Substitutions in a minibinder modeled against an Oceanococcus atlanticus porin

The target is a porin family outer membrane protein from Oceanococcus atlanticus, and the sequence used may represent one domain of it. The site comprises several loops and the adjoining strands, where small hydrophobic residues lie among acidic ones. The binder is a helical protein of 85 residues. All structures and binding outcomes described here are predictions from modeled complexes, and none has been measured.

Target sequence: MVSGVRFAGVAMLLGAASPLTAAPLDYNYLQASWLRVSPDLAHAEDADGYEARLSAPLEPGSFLRVSYSRYKNDASNAEVSALSGGIGMFSRIAEHADIYGLVSYETLDRKVVDKDSGYAIELGLRWATSSRLELDAGARYLNLDDSPDEVIWFGGLAVQLSPAIALTAQYSQGDDDRRYTAGLRFFSTE

Starting binder sequence: SDDDEEHERLPRNVKEGHRRLKELLDELEAQLDTPSKKEQVKDAWRKQANIYFKAYMSGDPEIVAGKLDAGLQEIRDTAARAKAQ

Backbone model:
Amino acid sequence: MVSGVRFAGVAMLLGAASPLTAAPLDYNYLQASWLRVSPDLAHAEDADGYEARLSAPLEPGSFLRVSYSRYKNDASNAEVSALSGGIGMFSRIAEHADIYGLVSYETLDRKVVDKDSGYAIELGLRWATSSRLELDAGARYLNLDDSPDEVIWFGGLAVQLSPAIALTAQYSQGDDDRRYTAGLRFFSTE
Amino acid sequence: SDDDEEHERLPRNVKEGHRRLKELLDELEAQLDTPSKKEQVKDAWRKQANIYFKAYMSGDPEIVAGKLDAGLQEIRDTAARAKAQ
């Protein structure tokens, strides 16, 4: 792939002048979620925190995604934060379904050790089953310099509450933990 | 003295344990003569450091201490195997 993707001027809102019923599967949003991380260790407590995600279209068929999360285990005071930023592409494979790929730069800060960094490759499917319900599923390969590589499977949903807001929930499974999010996705179409 | 051990384990033990794992990696890598052998030992260190941090997330001092000891030994064993190649 040529690294000729431009950042300039791609924030144009799709469908702003077109029929409002034509554009599920929006890649232009801000999402804020509560996050719970459940380790696969016996007797380990869950950790809680939050996640913020920004998605913005760059060109037709491409998008920017930036995510930040932070969570803490109160019993051990263990705290982790992660920052991700990447560029993706999507393709409409059916009337109401997209497949997408995303490559991201990843950082992981476990606070008591040096920061770790690397990359991720994500492949996913977004399926609008109705005007109000979207499902998503996929896998993410995470390769951090100072950690074992990992494949993370995920699945989630979004329920459209209004043209500007959807309720979201997601589950993911890594090698050593499970993650749950629930939150709100905000769209700029109002 | 039992109380003193219990109070001191979690915060200092995790930082100190991770330091010990990294120092062992650095020491053993310096003894190896090829990038392939160095990477073999670094892979073991990645796995054991991750196991150790996950044990720290549990908050149980005995699990943390056990995983540190096991991790140090696995890294040494991996280096011994790499030298024998």

In the starting complex, Val14 and His18 of binder helix 1 lie against target Val112 and Val113, respectively. Helix 2 supplies the other main contacts: Trp45, Arg46, Asn50 and Lys54 face the acidic loops around target Asp146 and Asp176, while Phe53, Tyr56, Met57 and Ser58 cover a surface that includes target Ala44, Tyr71, Ala78 and Val80. Each variant is built on and compared with the parent, meaning the best design up to that point.

With p.Lys42Gly + p.Phe53Ile + p.Tyr56Phe, affinity for the target is predicted to fall sharply. All three positions are in helix 2. In the parent, Lys42 grazes target Asp146, Phe53 rests against target Val80, Arg110 and Val112, and Tyr56 meets target Ala78. The variant cannot be placed reliably on the target. Glycine may weaken the helix, isoleucine lacks a broad ring, and phenylalanine lacks the tyrosine hydroxyl, but their effects cannot be separated.

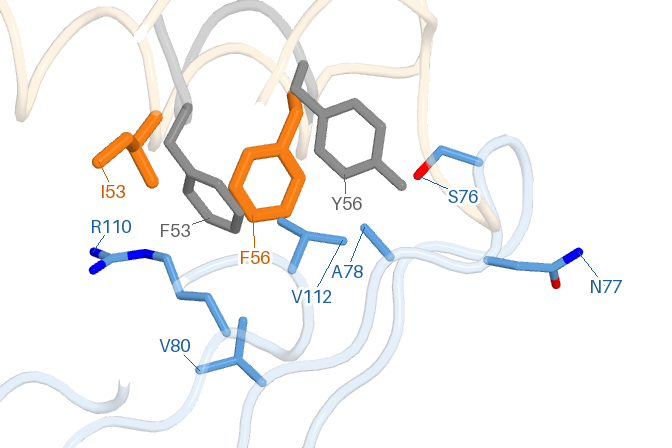
Binder p.Tyr56Phe and p.Phe53Ile near target Ala78, Val80, Arg110 and Val112, with old side chains in gray, new ones in orange and target residues in blue. These views use one predicted model apiece and draw its polar contacts as dashes; a bond that most other predictions lack is treated as absent in the text.

If p.Trp45Lys is introduced, predicted binding drops steeply. Trp45 in helix 2 lies against target Asp146, and with lysine there the model finds no dependable binding mode. Although a positive charge might seem suited to an aspartate, the result suggests that the large indole matters more, either as a contact surface or as support for the binder's fold.

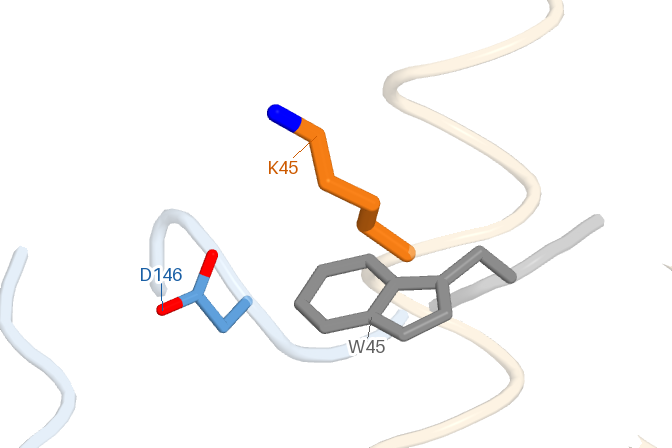
Binder p.Trp45Lys beside target Asp146.

Against the target, the p.His7Lys variant is predicted to perform far better than the parent. His7 in helix 1 has no persistent target contact, whereas lysine just reaches target Asp74, Ala75 and Ser76. Helix 2 also settles differently: Tyr56 gains contact with target Val112, Met57 exchanges target Ala78 for Pro39 and Asn73, and Ser58 leaves target Ala44. The lysine's own contacts are too light to explain so large a gain, which may instead reflect attraction to an acidic loop and the adjusted fit. This variant becomes the parent.

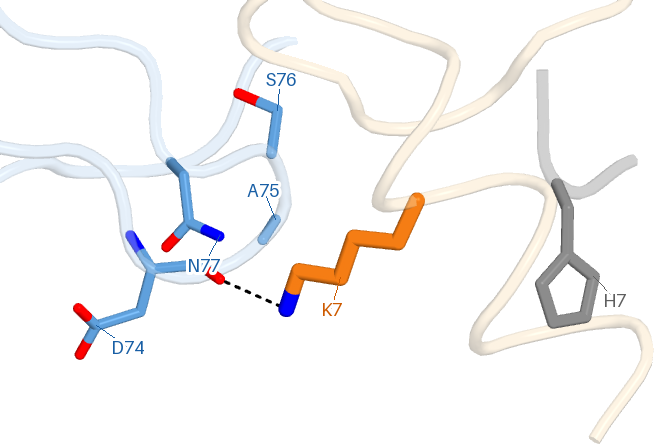
Binder p.His7Lys near target Asp74, Ala75, Ser76 and Asn77, with the earlier binder superimposed on the new pose.

Following p.Lys15Ser + p.Phe53Val + p.Tyr56Met, the binder is expected to bind more weakly. Ser15 in helix 1 keeps the contact that lysine makes with target Val112 and adds a hydrogen bond to its backbone, and binder Asn50 gains one to target Arg110. However, Val53 touches only Arg110, losing target Val80 and Val112. Met56 preserves the tyrosine's backbone hydrogen bond to target Ser76 and its contacts with Ala78 and Val112, but no longer lies against Ser76. The new polar bonds seem not to compensate for removing two aromatic rings, although no single substitution can be blamed.

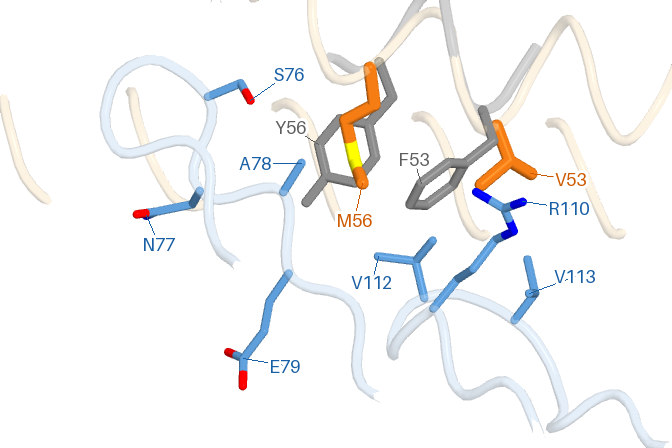
Binder p.Tyr56Met and p.Phe53Val near target Ser76, Ala78, Arg110 and Val112.

The modeled interaction between the target and the p.Lys54Gln variant suffers greatly. In the parent, Lys54 of helix 2 rests against target Leu41 and forms a salt bridge with target Asp177, next to its starting partner Asp176. The variant has no well-defined position on the target. Glutamine is polar but neutral, so loss of the charge facing this acidic loop is the likely cause.

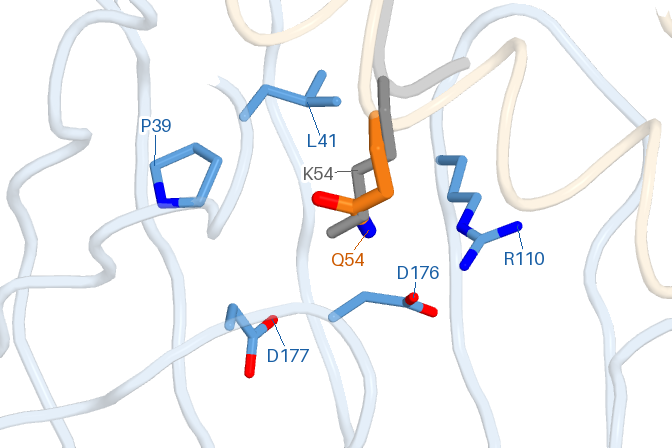
Binder p.Lys54Gln near target Leu41, Asp176 and Asp177.

With p.Tyr56Ala in place, the binder is predicted to bind much less well. Tyr56 contacts target Ser76, Ala78 and Val112 and hydrogen bonds to Ser76 through its backbone, while alanine keeps none of these interactions consistently. Binder Leu10 now meets target Ser76, and Met57 shifts from target Pro39 to Ala78. A methyl group is apparently too small to span the site, and the neighbors do not make up for it.

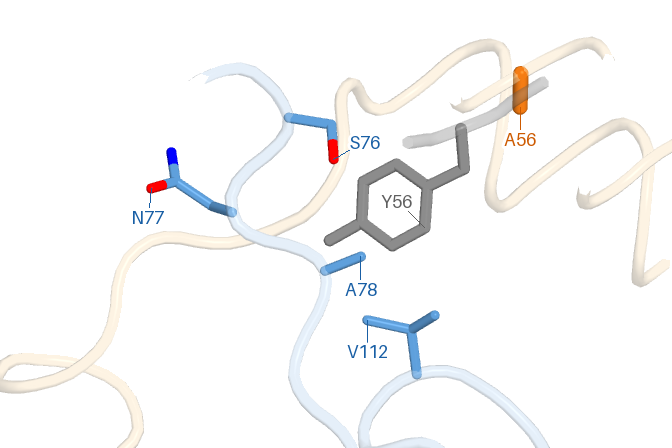
Binder p.Tyr56Ala near target Ser76, Asn77, Ala78 and Val112.

In the case of p.Met57Glu, computed affinity decreases. Met57 in helix 2 lies against target Pro39 and Asn73, and its backbone hydrogen bonds to Asn73 and to the backbone of target Glu45. Glutamate keeps the bond to Asn73, adds one to target Ser76 and forms a salt bridge with target Arg110, but gives up the methionine's packing and the Glu45 bond. Binder Phe53 moves from target Val80 and Val112 to Val113, and Lys15 also leaves Val112. The new ion pair appears to cost more in nonpolar contact than it returns.

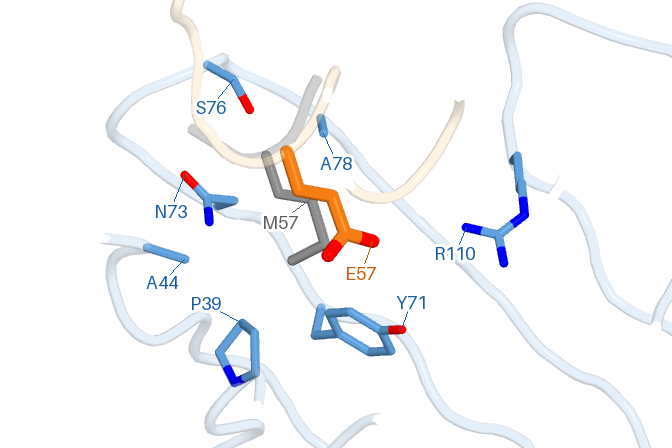
Binder p.Met57Glu among target Pro39, Asn73, Ser76 and Arg110.

When p.Arg46Val is made, binding is predicted to go down substantially. Arg46 of helix 2 runs along target Asp146, Ser147 and Pro148 and hydrogen bonds to the backbone of target Asp145. No convincing complex emerges with valine. Its short, branched side chain offers neither the reach, the hydrogen bond donors nor the positive charge that probably suit this loop.

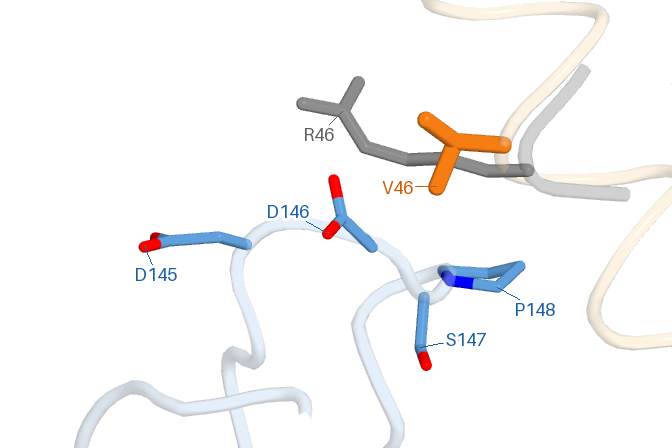
Binder p.Arg46Val beside target Asp145, Asp146, Ser147 and Pro148.

The p.Lys15Met + p.Arg46Tyr + p.Ser58Tyr variant performs far worse than the parent in the prediction. In the parent, Lys15 contacts target Val112, Arg46 holds the loop from target Asp145 to Pro148, and Ser58 meets target His43. The variant's placement is uncertain, so its contacts cannot be assigned. Removing Arg46 could suffice, given the result with valine, but the other two substitutions may contribute.

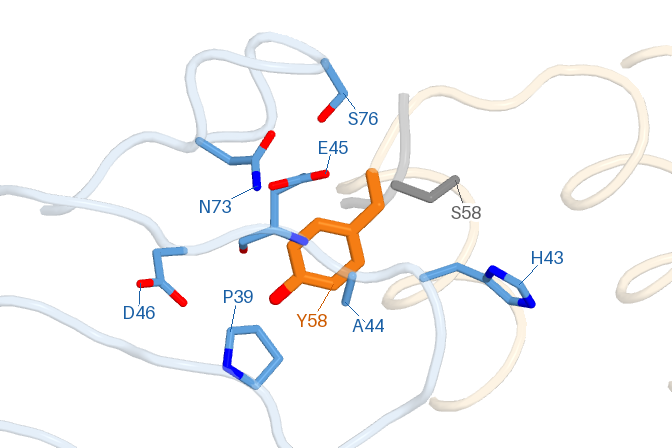
Binder p.Ser58Tyr near target His43, Ala44 and Glu45, with the variant superimposed on the earlier design's pose.

After p.Tyr56Leu, the binder is expected to hold the target much more weakly. The tyrosine's contacts with target Ser76, Ala78 and Val112 give way to a complex that cannot be modeled with confidence. Hydrophobicity alone therefore seems insufficient. Leucine is shorter than tyrosine and branched, and may miss surface that the unbranched methionine of the earlier triple variant still reaches.

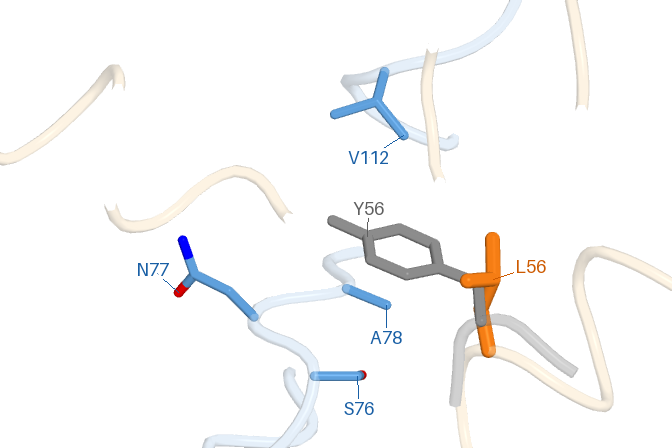
Binder p.Tyr56Leu near target Ser76, Asn77, Ala78 and Val112.

The predicted interaction with the p.Tyr56Glu variant is severely impaired. Here too, no reliable binding mode is found. Glutamate would bring a carboxylate to the spot where the ring covers target Ala78 and Val112, neither of which offers a compensating charge. Taken together, the substitutions at position 56 suggest a need for a long, largely nonpolar side chain.

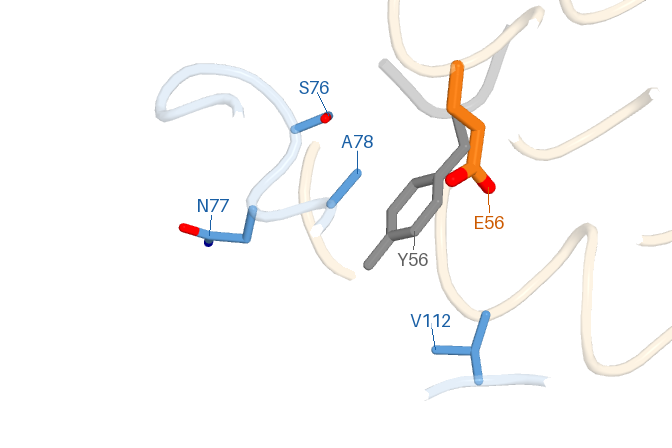
Binder p.Tyr56Glu near target Ser76, Asn77, Ala78 and Val112.

With p.Lys15Trp + p.His18Trp + p.Met57Leu in place, modeled binding is much poorer. The parent uses Lys15 and His18 against target Val112 and Val113, and Met57 against target Pro39 and Asn73. The model does not settle on a position for the variant. Two tryptophans on one face of helix 1 could crowd the valine loop, or leucine could fit poorly at position 57, and this combination does not distinguish the two.

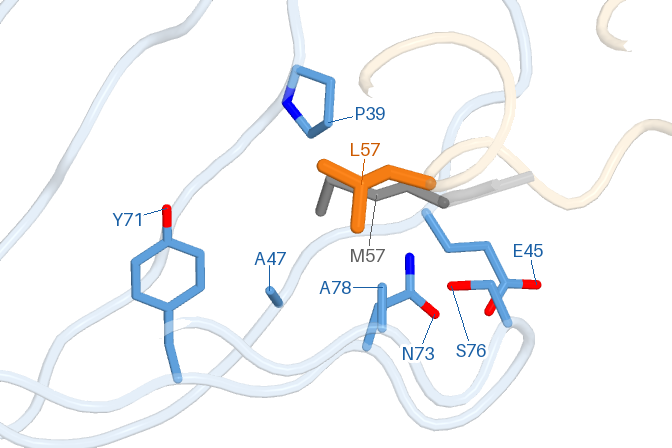
Binder p.Met57Leu near target Pro39, Glu45, Tyr71 and Asn73.

With p.Pro11Trp, affinity is predicted to decrease markedly. Pro11 in helix 1 only brushes target Val112, whereas tryptophan lies against target Asn77, Ala78 and Val112. These added contacts do not explain the loss. One possibility is that the indole is too bulky for a surface already occupied by binder Tyr56.

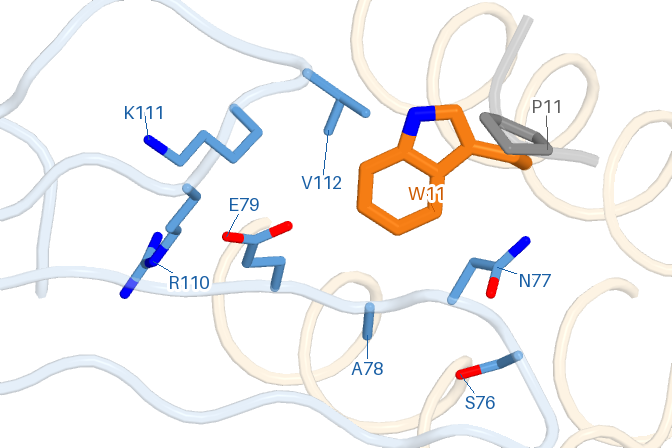
Binder p.Pro11Trp near target Asn77, Ala78 and Val112.

If p.Ser58Gln is introduced, computed binding goes down. Ser58 in helix 2 contacts target His43, while glutamine meets target Leu41 and Ala44 instead. The adjacent binder Met57 shifts from target Pro39 and Asn73 to Tyr71 and Ala78, resembling its starting arrangement. The longer side chain may push this part of the helix into a less favorable position.

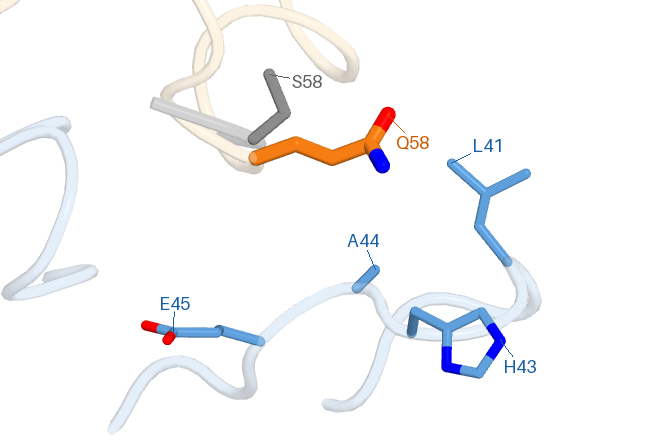
Binder p.Ser58Gln near target Leu41, His43, Ala44 and Glu45.

Against the target, the p.Lys67Tyr variant is predicted to outperform the parent. Lys67 in helix 3 makes no lasting target contact, but tyrosine rests against target Leu41. The ring probably helps by covering this hydrophobic loop residue, extending the interface without costing an existing contact. The substitution is carried forward with Lys7.

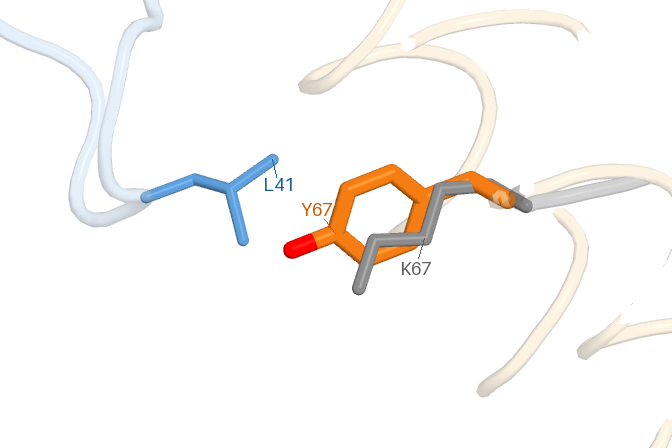
Binder p.Lys67Tyr beside target Leu41.

Following p.Pro11Ala + p.Tyr52His + p.Met57Phe, the binder is expected to bind more strongly. Phe57 retains the methionine's contacts with target Pro39 and Asn73 and both backbone hydrogen bonds, and additionally reaches target Ala44, Ala47, Tyr71 and Ala78. Ala11 grazes target Val112, as proline does, but no longer Ser76. Position 52 in helix 2 makes no regular target contact with either residue. Binder Lys7 now lies more fully against target Ser76 and Asn77. Better filling of the pocket by phenylalanine is a plausible explanation, but it is not isolated, and alanine may also stabilize helix 1. All three substitutions are retained.

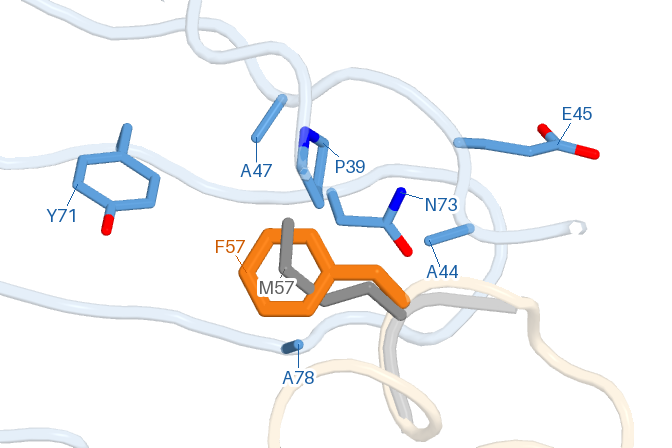
Binder p.Met57Phe among target Pro39, Ala44, Glu45, Ala47, Tyr71, Asn73 and Ala78.

The best design overall is p.His7Lys + p.Pro11Ala + p.Tyr52His + p.Met57Phe + p.Lys67Tyr. It is predicted to bind far better than the starting design, and its interface is modeled with confidence.

Final binder sequence: SDDDEEKERLARNVKEGHRRLKELLDELEAQLDTPSKKEQVKDAWRKQANIHFKAYFSGDPEIVAGYLDAGLQEIRDTAARAKAQ

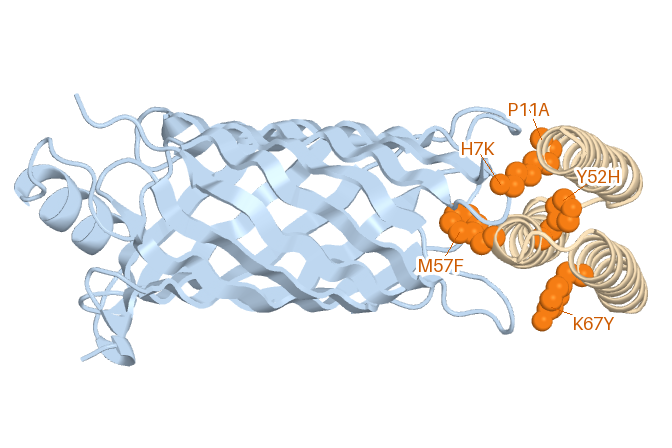
The final complex, with the target in pale blue, the binder in pale orange and side chains that differ from the start as orange spheres.

For this target, the predictions favor an aromatic center on helix 2, flanked by positive charges. Binder Tyr56 covers target Ser76, Ala78 and Val112, and Trp45 meets target Asp146. Phe53 against target Val80 and Arg110, and Phe57 between target Pro39, Tyr71 and Ala78, complete the center, although the evidence for these two comes from combined substitutions. The favored charges are Arg46 at the target Asp145 loop, Lys54 at target Asp176 or Asp177, and Lys7, which in the final model hydrogen bonds to the backbone of target Asp74. At the edges, the models prefer tyrosine at binder position 67 against target Leu41, and small residues at positions 11 and 58. They disfavor replacing Trp45, removing the charge at 46 or 54, shortening the side chain at 56, placing glutamate at 56 or 57, and adding bulk at 11 or 58, even where the change brings a new contact or salt bridge.